Biochemist: The target is a PX domain-containing protein from Euteleostomi, possibly just one domain of it: MSIKHHTQSLARFYTVSEPRRHPRGHTVYKVTARIVSRRNPEDVQEIVVWKRYSDFKKLHKDLWQIHKNLYRHTELFPPFAKAIVFGRFDETVIEERRQCAEDLLQFSANIPALYNSKQFEDFFKVLSQGDLHLSSSPTIPC

The starting design is an 80-residue minibinder: QWEEFLRAMMSQGMSPEELFSMIQRQIVRLQNQIYAIIEEMQEGRGEMSEEERERKAEQIRQLFEQIEMLQELLEKIISQ

Modelled complex:
Amino acid sequence: MSIKHHTQSLARFYTVSEPRRHPRGHTVYKVTARIVSRRNPEDVQEIVVWKRYSDFKKLHKDLWQIHKNLYRHTELFPPFAKAIVFGRFDETVIEERRQCAEDLLQFSANIPALYNSKQFEDFFKVLSQGDLHLSSSPTIPC
Amino acid sequence: QWEEFLRAMMSQGMSPEELFSMIQRQIVRLQNQIYAIIEEMQEGRGEMSEEERERKAEQIRQLFEQIEMLQELLEKIISQ
Repeated sequence: MSIKHHTQSLARFYTVSEPRRHPRGHTVYKVTARIVSRRNPEDVQEIVVWKRYSDFKKLHKDLWQIHKNLYRHTELFPPFAKAIVFGRFDETVIEERRQCAEDLLQFSANIPALYNSKQFEDFFKVLSQGDLHLSSSPTIPC
Repeated sequence: QWEEFLRAMMSQGMSPEELFSMIQRQIVRLQNQIYAIIEEMQEGRGEMSEEERERKAEQIRQLFEQIEMLQELLEKIISQ
């Protein structure tokens, strides 16, 4: 059993979906992680967290620092959404941000140095850290 | 074997981006197979023999091993 936890999880699926407009004007996205443990492959764990675009921006910055310090092909690291032109909050911007966020998670899911990082693990953290407790229904921050 | 595959693909002019994308797509395909097997095991819980459950569990383990090898290839690609 690895001390770093989840290094031995064999399948990690991440999706970013269900953009919702918060009354305060920012958009929140549903982030779903599905994790299959090698020890108990029949127990699919599902973790749901709700995140703002700024949360993904911070994660992107942190993972970029790790990636650029370890690897040469930095052009493969997913781009983050470009600056908002004139502050439009239409469906096009919301969808572009959703896709960039999902691309970041999917890219990171295949690279142990990224998905084992403290920053990546903290992004999904809830009260319990046990292998099987990750399927608890976290509070939606809406 | 994976080293020979990687060398052959890149010597034929496939870009690291193309190779990365191809391998990532294969990983997703393998993951979907794992979930399909898990769904079969859950649907057949009361009817499935212990021997059949163990066979499906071994299939899942083999798929995970393939995913791990492909993930190692992705890391090598980004390190070139």

Where do the two meet?

Structural biologist: Every structure and outcome here is a computed prediction, untested by experiment. The binder's second and third helices lie across two target patches. One combines strand residues Ala11, Phe13 and Val36 with a loop bearing Arg38, Pro41 and Glu42. The other includes loop residues Tyr71, His73 and Ile111 and helical residues Leu76, Phe107 and Asn110. Each round is compared with the parent sequence, the best design up to that point.

Biochemist: Does S79A undermine what the starting design already does well?

Structural biologist: No, it is predicted to keep pace. Binder Ser79, on helix 3, only grazes target Tyr71 and Arg72, and alanine makes no lasting contact, so there seems little to lose. Binder Tyr35 gains a hydrogen bond to target Arg34, without evident benefit. The parent sequence stays.

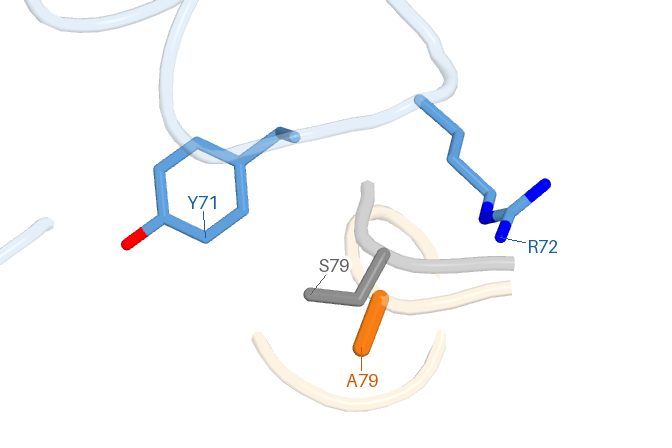
S79A beside target Tyr71 and Arg72, with the old side chain gray, the new one orange and target residues blue. Only one of the repeated predictions is pictured each time, with dashes for its possible hydrogen bonds; the discussion ignores those that don't recur across predictions.

Biochemist: Is the P16F and N32Y variant worth synthesizing for tighter binding?

Structural biologist: Probably not; predicted binding is unchanged, so neither is kept. On helix 2, Phe16 rests against target His73 as proline does, and Tyr32, like asparagine, merely brushes target Phe13. The larger rings find no new partners.

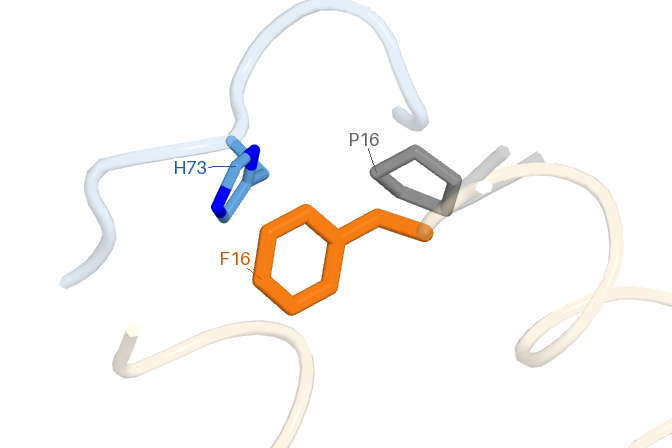
P16F next to target His73.

Biochemist: Evaluate the effect of P16E with F20I on affinity.

Structural biologist: Predicted affinity decreases, and the pair is dropped. In the parent sequence, Pro16 meets target His73, while Phe20, a turn along helix 2, lies against target Leu76 and Phe107. The variant cannot be placed reliably, so contacts don't explain the loss, and neither mutation can be singled out.

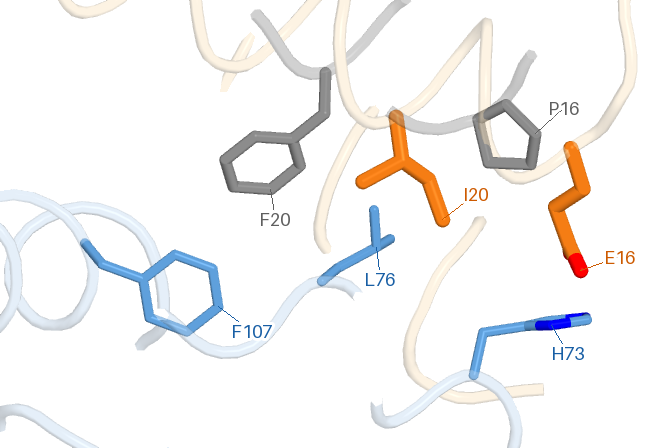
F20I and P16E with target His73, Leu76 and Phe107.

Biochemist: What's the likely effect of E17D with R53E?

Structural biologist: No real change is predicted, so the parent sequence stands. Binder Asp17 retains glutamate's contact with target Leu76. On helix 3, Arg53's salt bridge to target Glu42 gives way to two neighboring negative charges. That should be unfavorable, so I infer that this pairing contributes little.

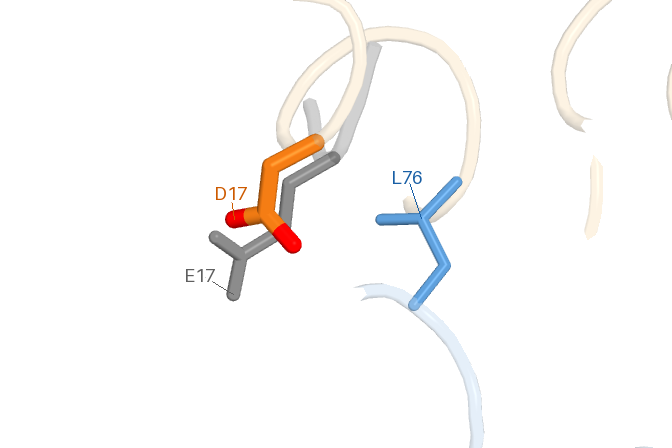
E17D, one mutation of the pair, beside target Leu76.

Biochemist: Would E17D alone raise or lower binding?

Structural biologist: Neither, by prediction, and it isn't retained. Aspartate is one methylene shorter than glutamate and here only skims target Leu76, suggesting that close packing from binder position 17 matters little.

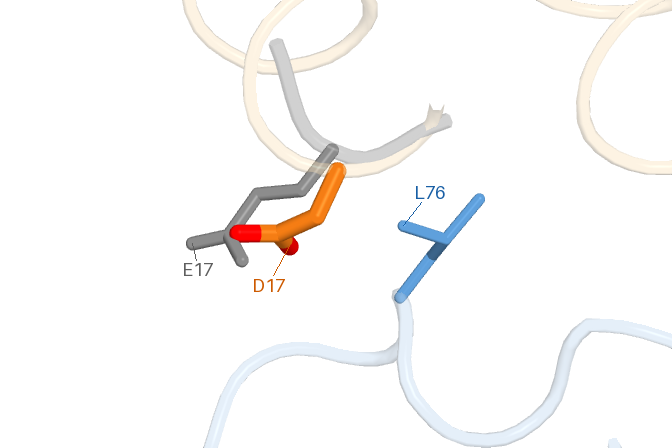
E17D alone, with target Leu76.

Biochemist: Rank Q80H against the parent sequence: which binds more strongly?

Structural biologist: They look equivalent in the prediction, so Gln80 stays. This last binder residue lightly touches target Arg72 and His73. The pose with histidine is too uncertain to interpret.

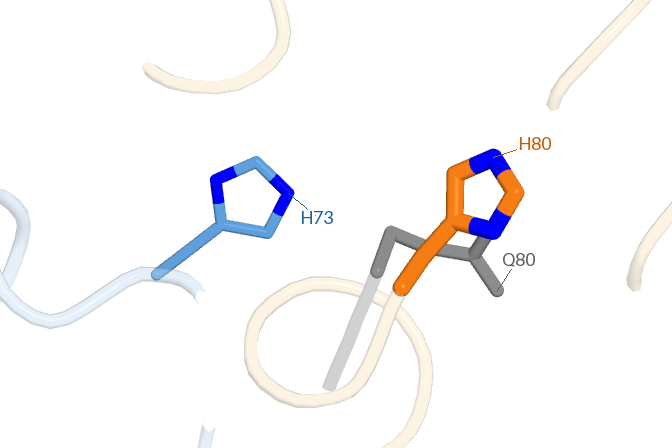
Q80H near target His73.

Biochemist: Do P16A and Q31K undermine what the parent sequence does well?

Structural biologist: No, they are predicted to build on it, and both are carried forward. On helix 2, Lys31 keeps glutamine's packing against target Phe13 and adds a hydrogen bond to the backbone of target Arg12. Ala16 trades proline's packing on target His73 for glancing contact with His73 and Leu76. Lysine's long chain, tipped with a hydrogen bond donor, plausibly helps, but this round doesn't separate the two mutations.

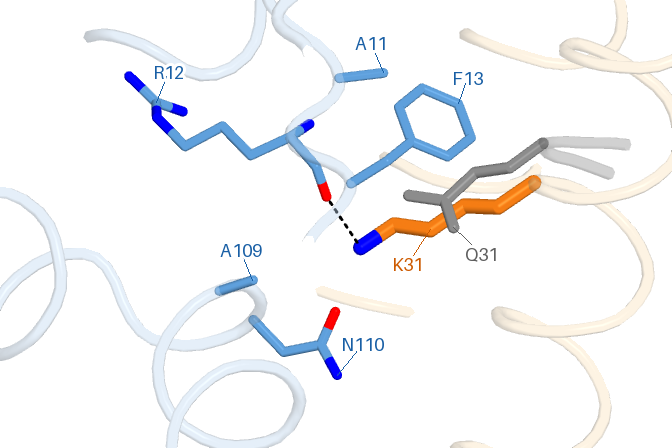
Q31K among target Ala11, Arg12, Phe13, Ala109 and Asn110.

Biochemist: Is L74S worth making if I want tighter binding?

Structural biologist: No, it is expected to bind worse, so leucine stays. Leu74, on helix 3, packs against target Asn110, whereas the small, polar serine holds no contact. Binder Gln24 picks up a hydrogen bond to that asparagine, apparently too little to replace the packing.

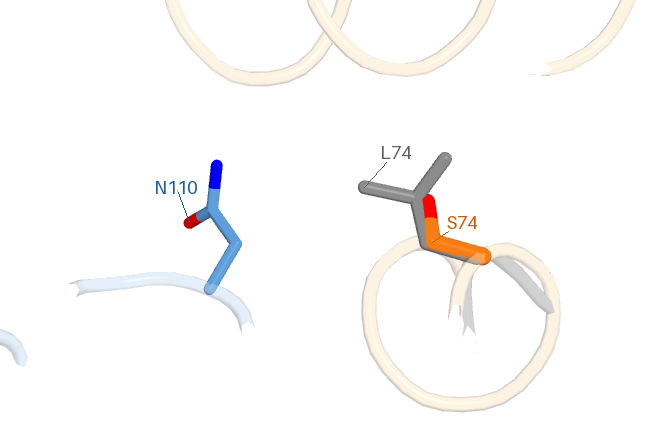
L74S opposite target Asn110.

Biochemist: How do you evaluate A16G with E65M?

Structural biologist: There is no discernible effect on computed affinity, and neither is adopted. Glycine gives up Ala16's faint contacts with target His73 and Leu76. On helix 3, Met65 just brushes target Arg38, as glutamate does. Both positions seem peripheral.

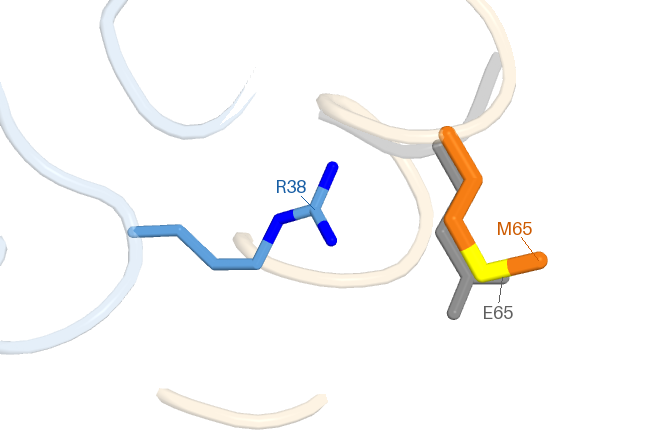
E65M beside target Arg38.

Biochemist: What is E72N likely to do?

Structural biologist: Predicted binding hardly changes, and the parent sequence stands. Neither glutamate nor asparagine at this helix 3 position engages the target consistently, which probably makes the charge dispensable.

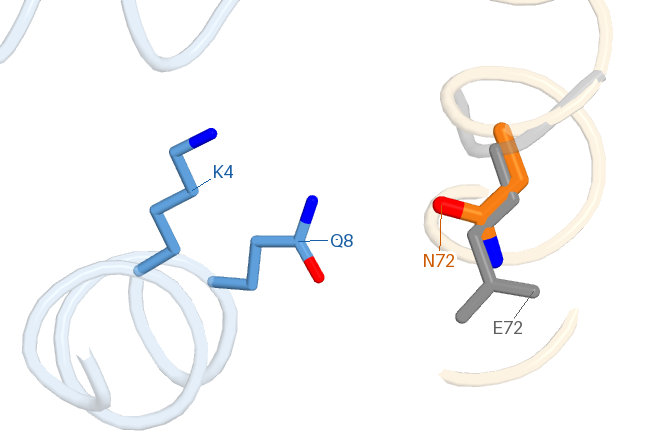
E72N with target Lys4 and Gln8.

Biochemist: Would you expect F20S to raise or lower binding?

Structural biologist: Raise it, according to the prediction, and it joins the parent sequence. Binder Phe20's packing against target Leu76 and Phe107 disappears, and serine makes no stable contact of its own. However, binder Gln24, one turn away, now settles against Phe107. Perhaps the bulky ring obstructs a better fit for its neighbors: a hydrophobic contact is not automatically a useful one.

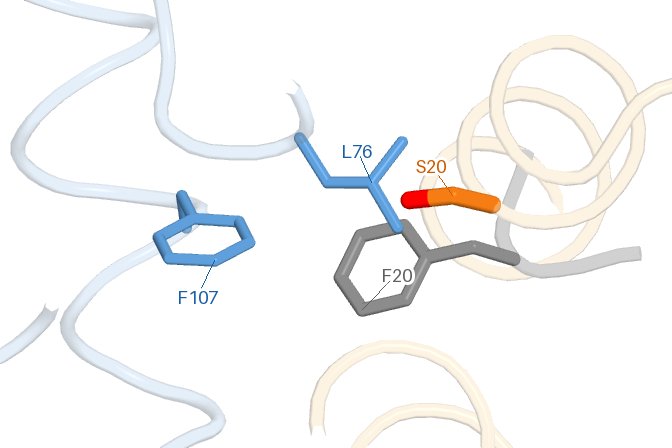
F20S facing target Leu76 and Phe107.

Biochemist: Which binds more strongly, I78L or the parent sequence?

Structural biologist: The variant is predicted to be stronger, and it is carried forward. Near the end of helix 3, Ile78 sits among target Tyr71, Leu76 and Ile111, with backbone hydrogen bonds to target Arg72 and His73. Leucine preserves all that and also reaches target Phe107, while binder Gln80 gains a backbone hydrogen bond to Arg72. Leucine branches farther from the backbone, which seems to suit this hydrophobic pocket.

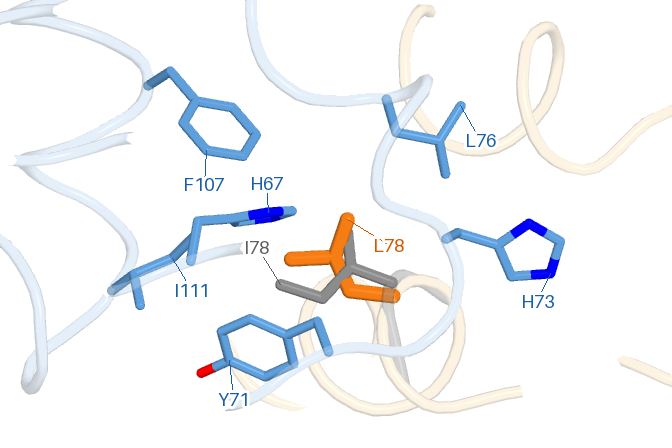
I78L among target His67, Tyr71, His73, Leu76, Phe107 and Ile111.

Biochemist: Does E75L undermine that interface?

Structural biologist: No, modelled binding holds level, and glutamate stays. Binder Glu75, on helix 3, hydrogen bonds to target Tyr71; leucine instead leans on target Ile111. The polar and nonpolar contacts may be worth about the same.

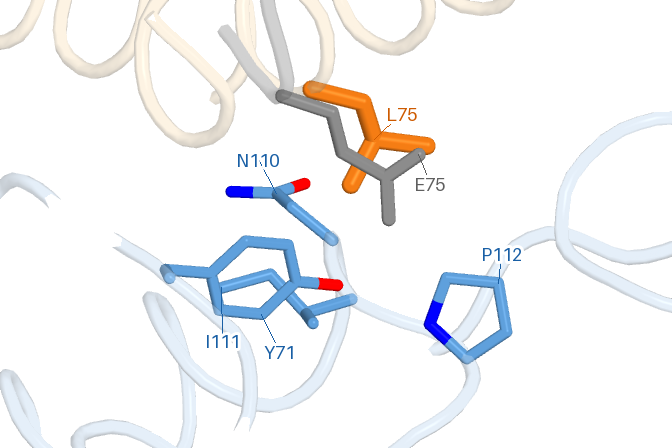
E75L with target Tyr71, Asn110, Ile111 and Pro112.

Biochemist: Would F64W with E75F be worth synthesizing?

Structural biologist: No, weaker binding is predicted, and both are discarded. Phe64, on helix 3, covers target Ala11, Val36 and Arg38, and tryptophan adds Leu10 and Ser37. Phe75 packs against target Tyr71 in place of the hydrogen bond. Elsewhere, binder Ile27 loses target Asn110, and binder Gln80 loses its bond to target Arg72. The added bulk may lever other contacts apart, though either mutation could be responsible.

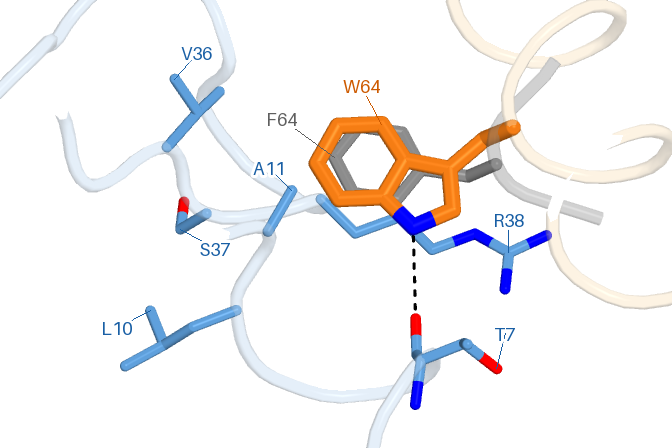
F64W against target Leu10, Ala11, Val36, Ser37 and Arg38.

Biochemist: Evaluate Q42N together with F64Y.

Structural biologist: Computed affinity decreases, so neither is kept. Binder Gln42, on helix 2, hydrogen bonds to the backbone of target Glu42, which the shorter asparagine apparently cannot reach. Tyr64 retains target Ala11 and Arg38, adds Ser9 and Leu10, and bonds to Leu10's backbone, but leaves Val36. Binder Ile38 also loses target Pro41, while binder Glu75 gains packing on target Tyr71. A looser hold around the target's Pro41 loop could explain it, with the blame unresolved.

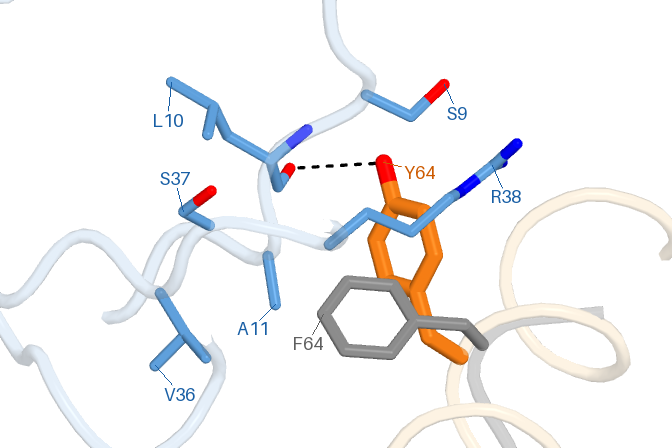
F64Y with target Ser9, Leu10, Ala11, Val36, Ser37 and Arg38.

Biochemist: What's the likely effect of K31I?

Structural biologist: A predicted loss in binding, so lysine remains. Isoleucine still meets target Phe13, but its side chain cannot hydrogen bond to the backbone of target Arg12. Binder Gln42's bond to target Glu42 goes too. This suggests that position 31 benefits from a polar tip as well as packing.

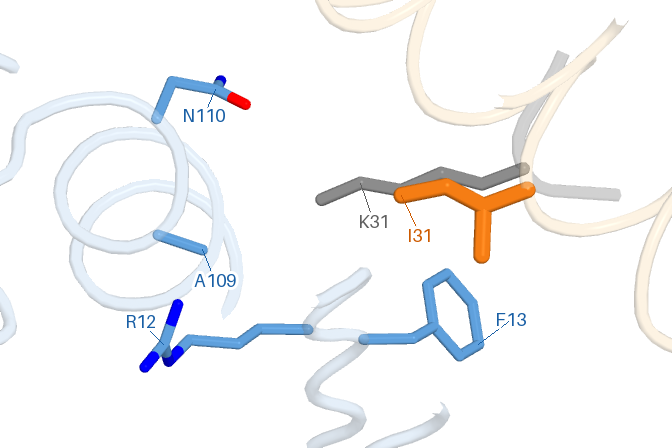
K31I among target Arg12, Phe13, Ala109 and Asn110.

Biochemist: Would A16H with E75L raise or lower binding?

Structural biologist: Neither; binding is expected to stay about the same, and the parent sequence stands. His16 sits more fully against target His73 than alanine does, and Leu75 exchanges the hydrogen bond to target Tyr71 for packing on Tyr71 and Ile111. The extra contact brings no apparent advantage.

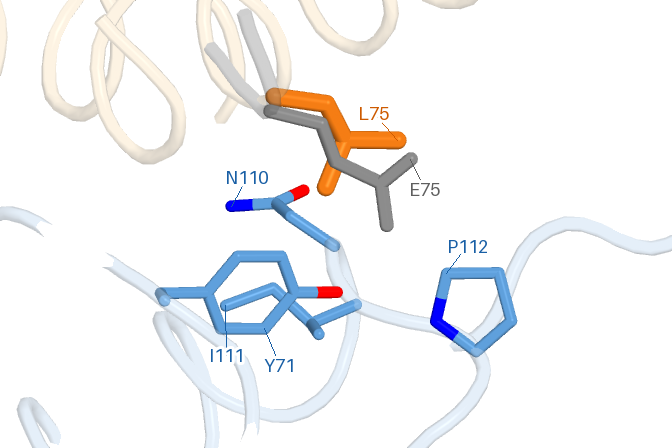
E75L, one of the two mutations, near target Tyr71, Asn110, Ile111 and Pro112.

Biochemist: Rank L74E with E75K against the parent sequence.

Structural biologist: The parent sequence is predicted to bind far more strongly, and it stays. Binder Leu74's packing on target Asn110 and Glu75's bond to target Tyr71 vanish, and neither replacement finds a steady partner. The binder shifts: its Glu17, Gln24 and Ile27 lose target Leu76, Phe107 and Asn110, respectively, while its Lys31, Tyr35 and Ile38 pick up target Asn110, Thr15 and Phe13. Placing a charge at a packing position is a plausible cause, consistent with L74S, but E75K may contribute.

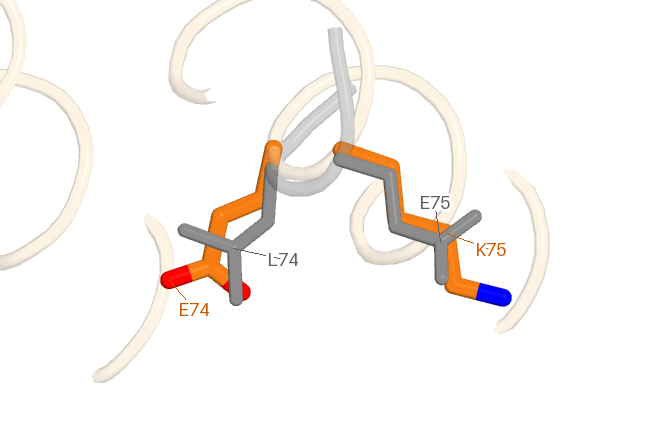
L74E and E75K, with the old binder laid onto the new pose and no target residue close enough to draw.

Biochemist: Does L78V undermine what the parent sequence does well?

Structural biologist: Yes, predicted binding weakens, and leucine is retained. Valine keeps the backbone hydrogen bonds and the contacts with target Tyr71 and Leu76, but loses Phe107 and Ile111. Binder Glu75 adds packing against target Tyr71 without making up the difference. Valine is probably too short to fill the pocket.

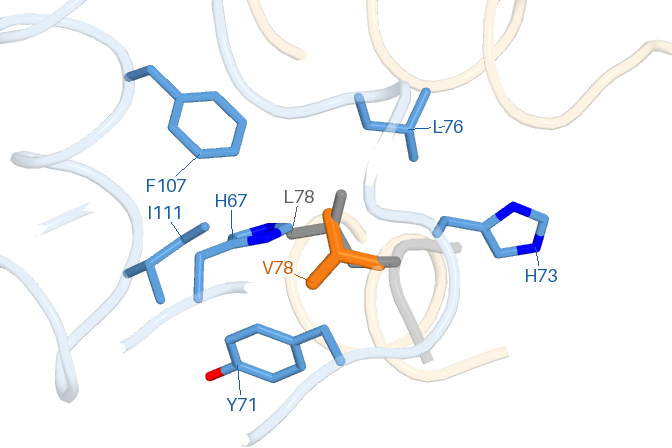
L78V among target His67, Tyr71, His73, Leu76, Phe107 and Ile111.

Biochemist: Which design comes out best overall?

Structural biologist: The one carrying P16A, F20S, Q31K and I78L. It is predicted to be far better than the start, with a confidently modelled interface. Its sequence is: QWEEFLRAMMSQGMSAEELSSMIQRQIVRLKNQIYAIIEEMQEGRGEMSEEERERKAEQIRQLFEQIEMLQELLEKILSQ

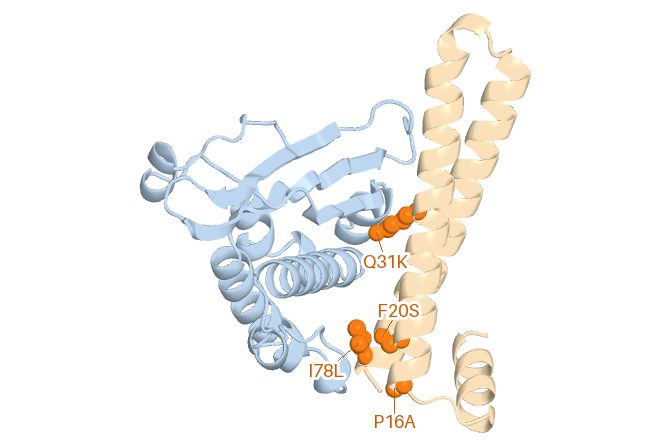
The final complex, with the target pale blue, the binder pale orange and side chains that differ from the start as orange spheres.

Biochemist: So what does this target want from a binder?

Structural biologist: The predictions favor leucine at binder position 78, fitting the target's Tyr71, Leu76, Phe107 and Ile111 pocket better than isoleucine or valine. They favor Leu74 against target Asn110, and Lys31, which both packs on target Phe13 and bonds to the backbone of Arg12. At binder position 20, small serine is preferred to phenylalanine.

Binder Phe64 and Gln42 seem worth keeping, though they change only in double mutants. Binder Ile27, Tyr35, Ile38 and Ile60 supply further packing, and Glu68 forms a salt bridge with target Arg38, but none of these is varied.

The predictions argue against small polar or charged residues at binder position 74, a shorter side chain at 78, a purely nonpolar one at 31 and, less certainly, larger rings at 64. The mutations at binder positions 17, 32, 53, 65, 72, 79 and 80 make little difference. Overall, they favor side chains that fit their sites over those that simply touch more of the target.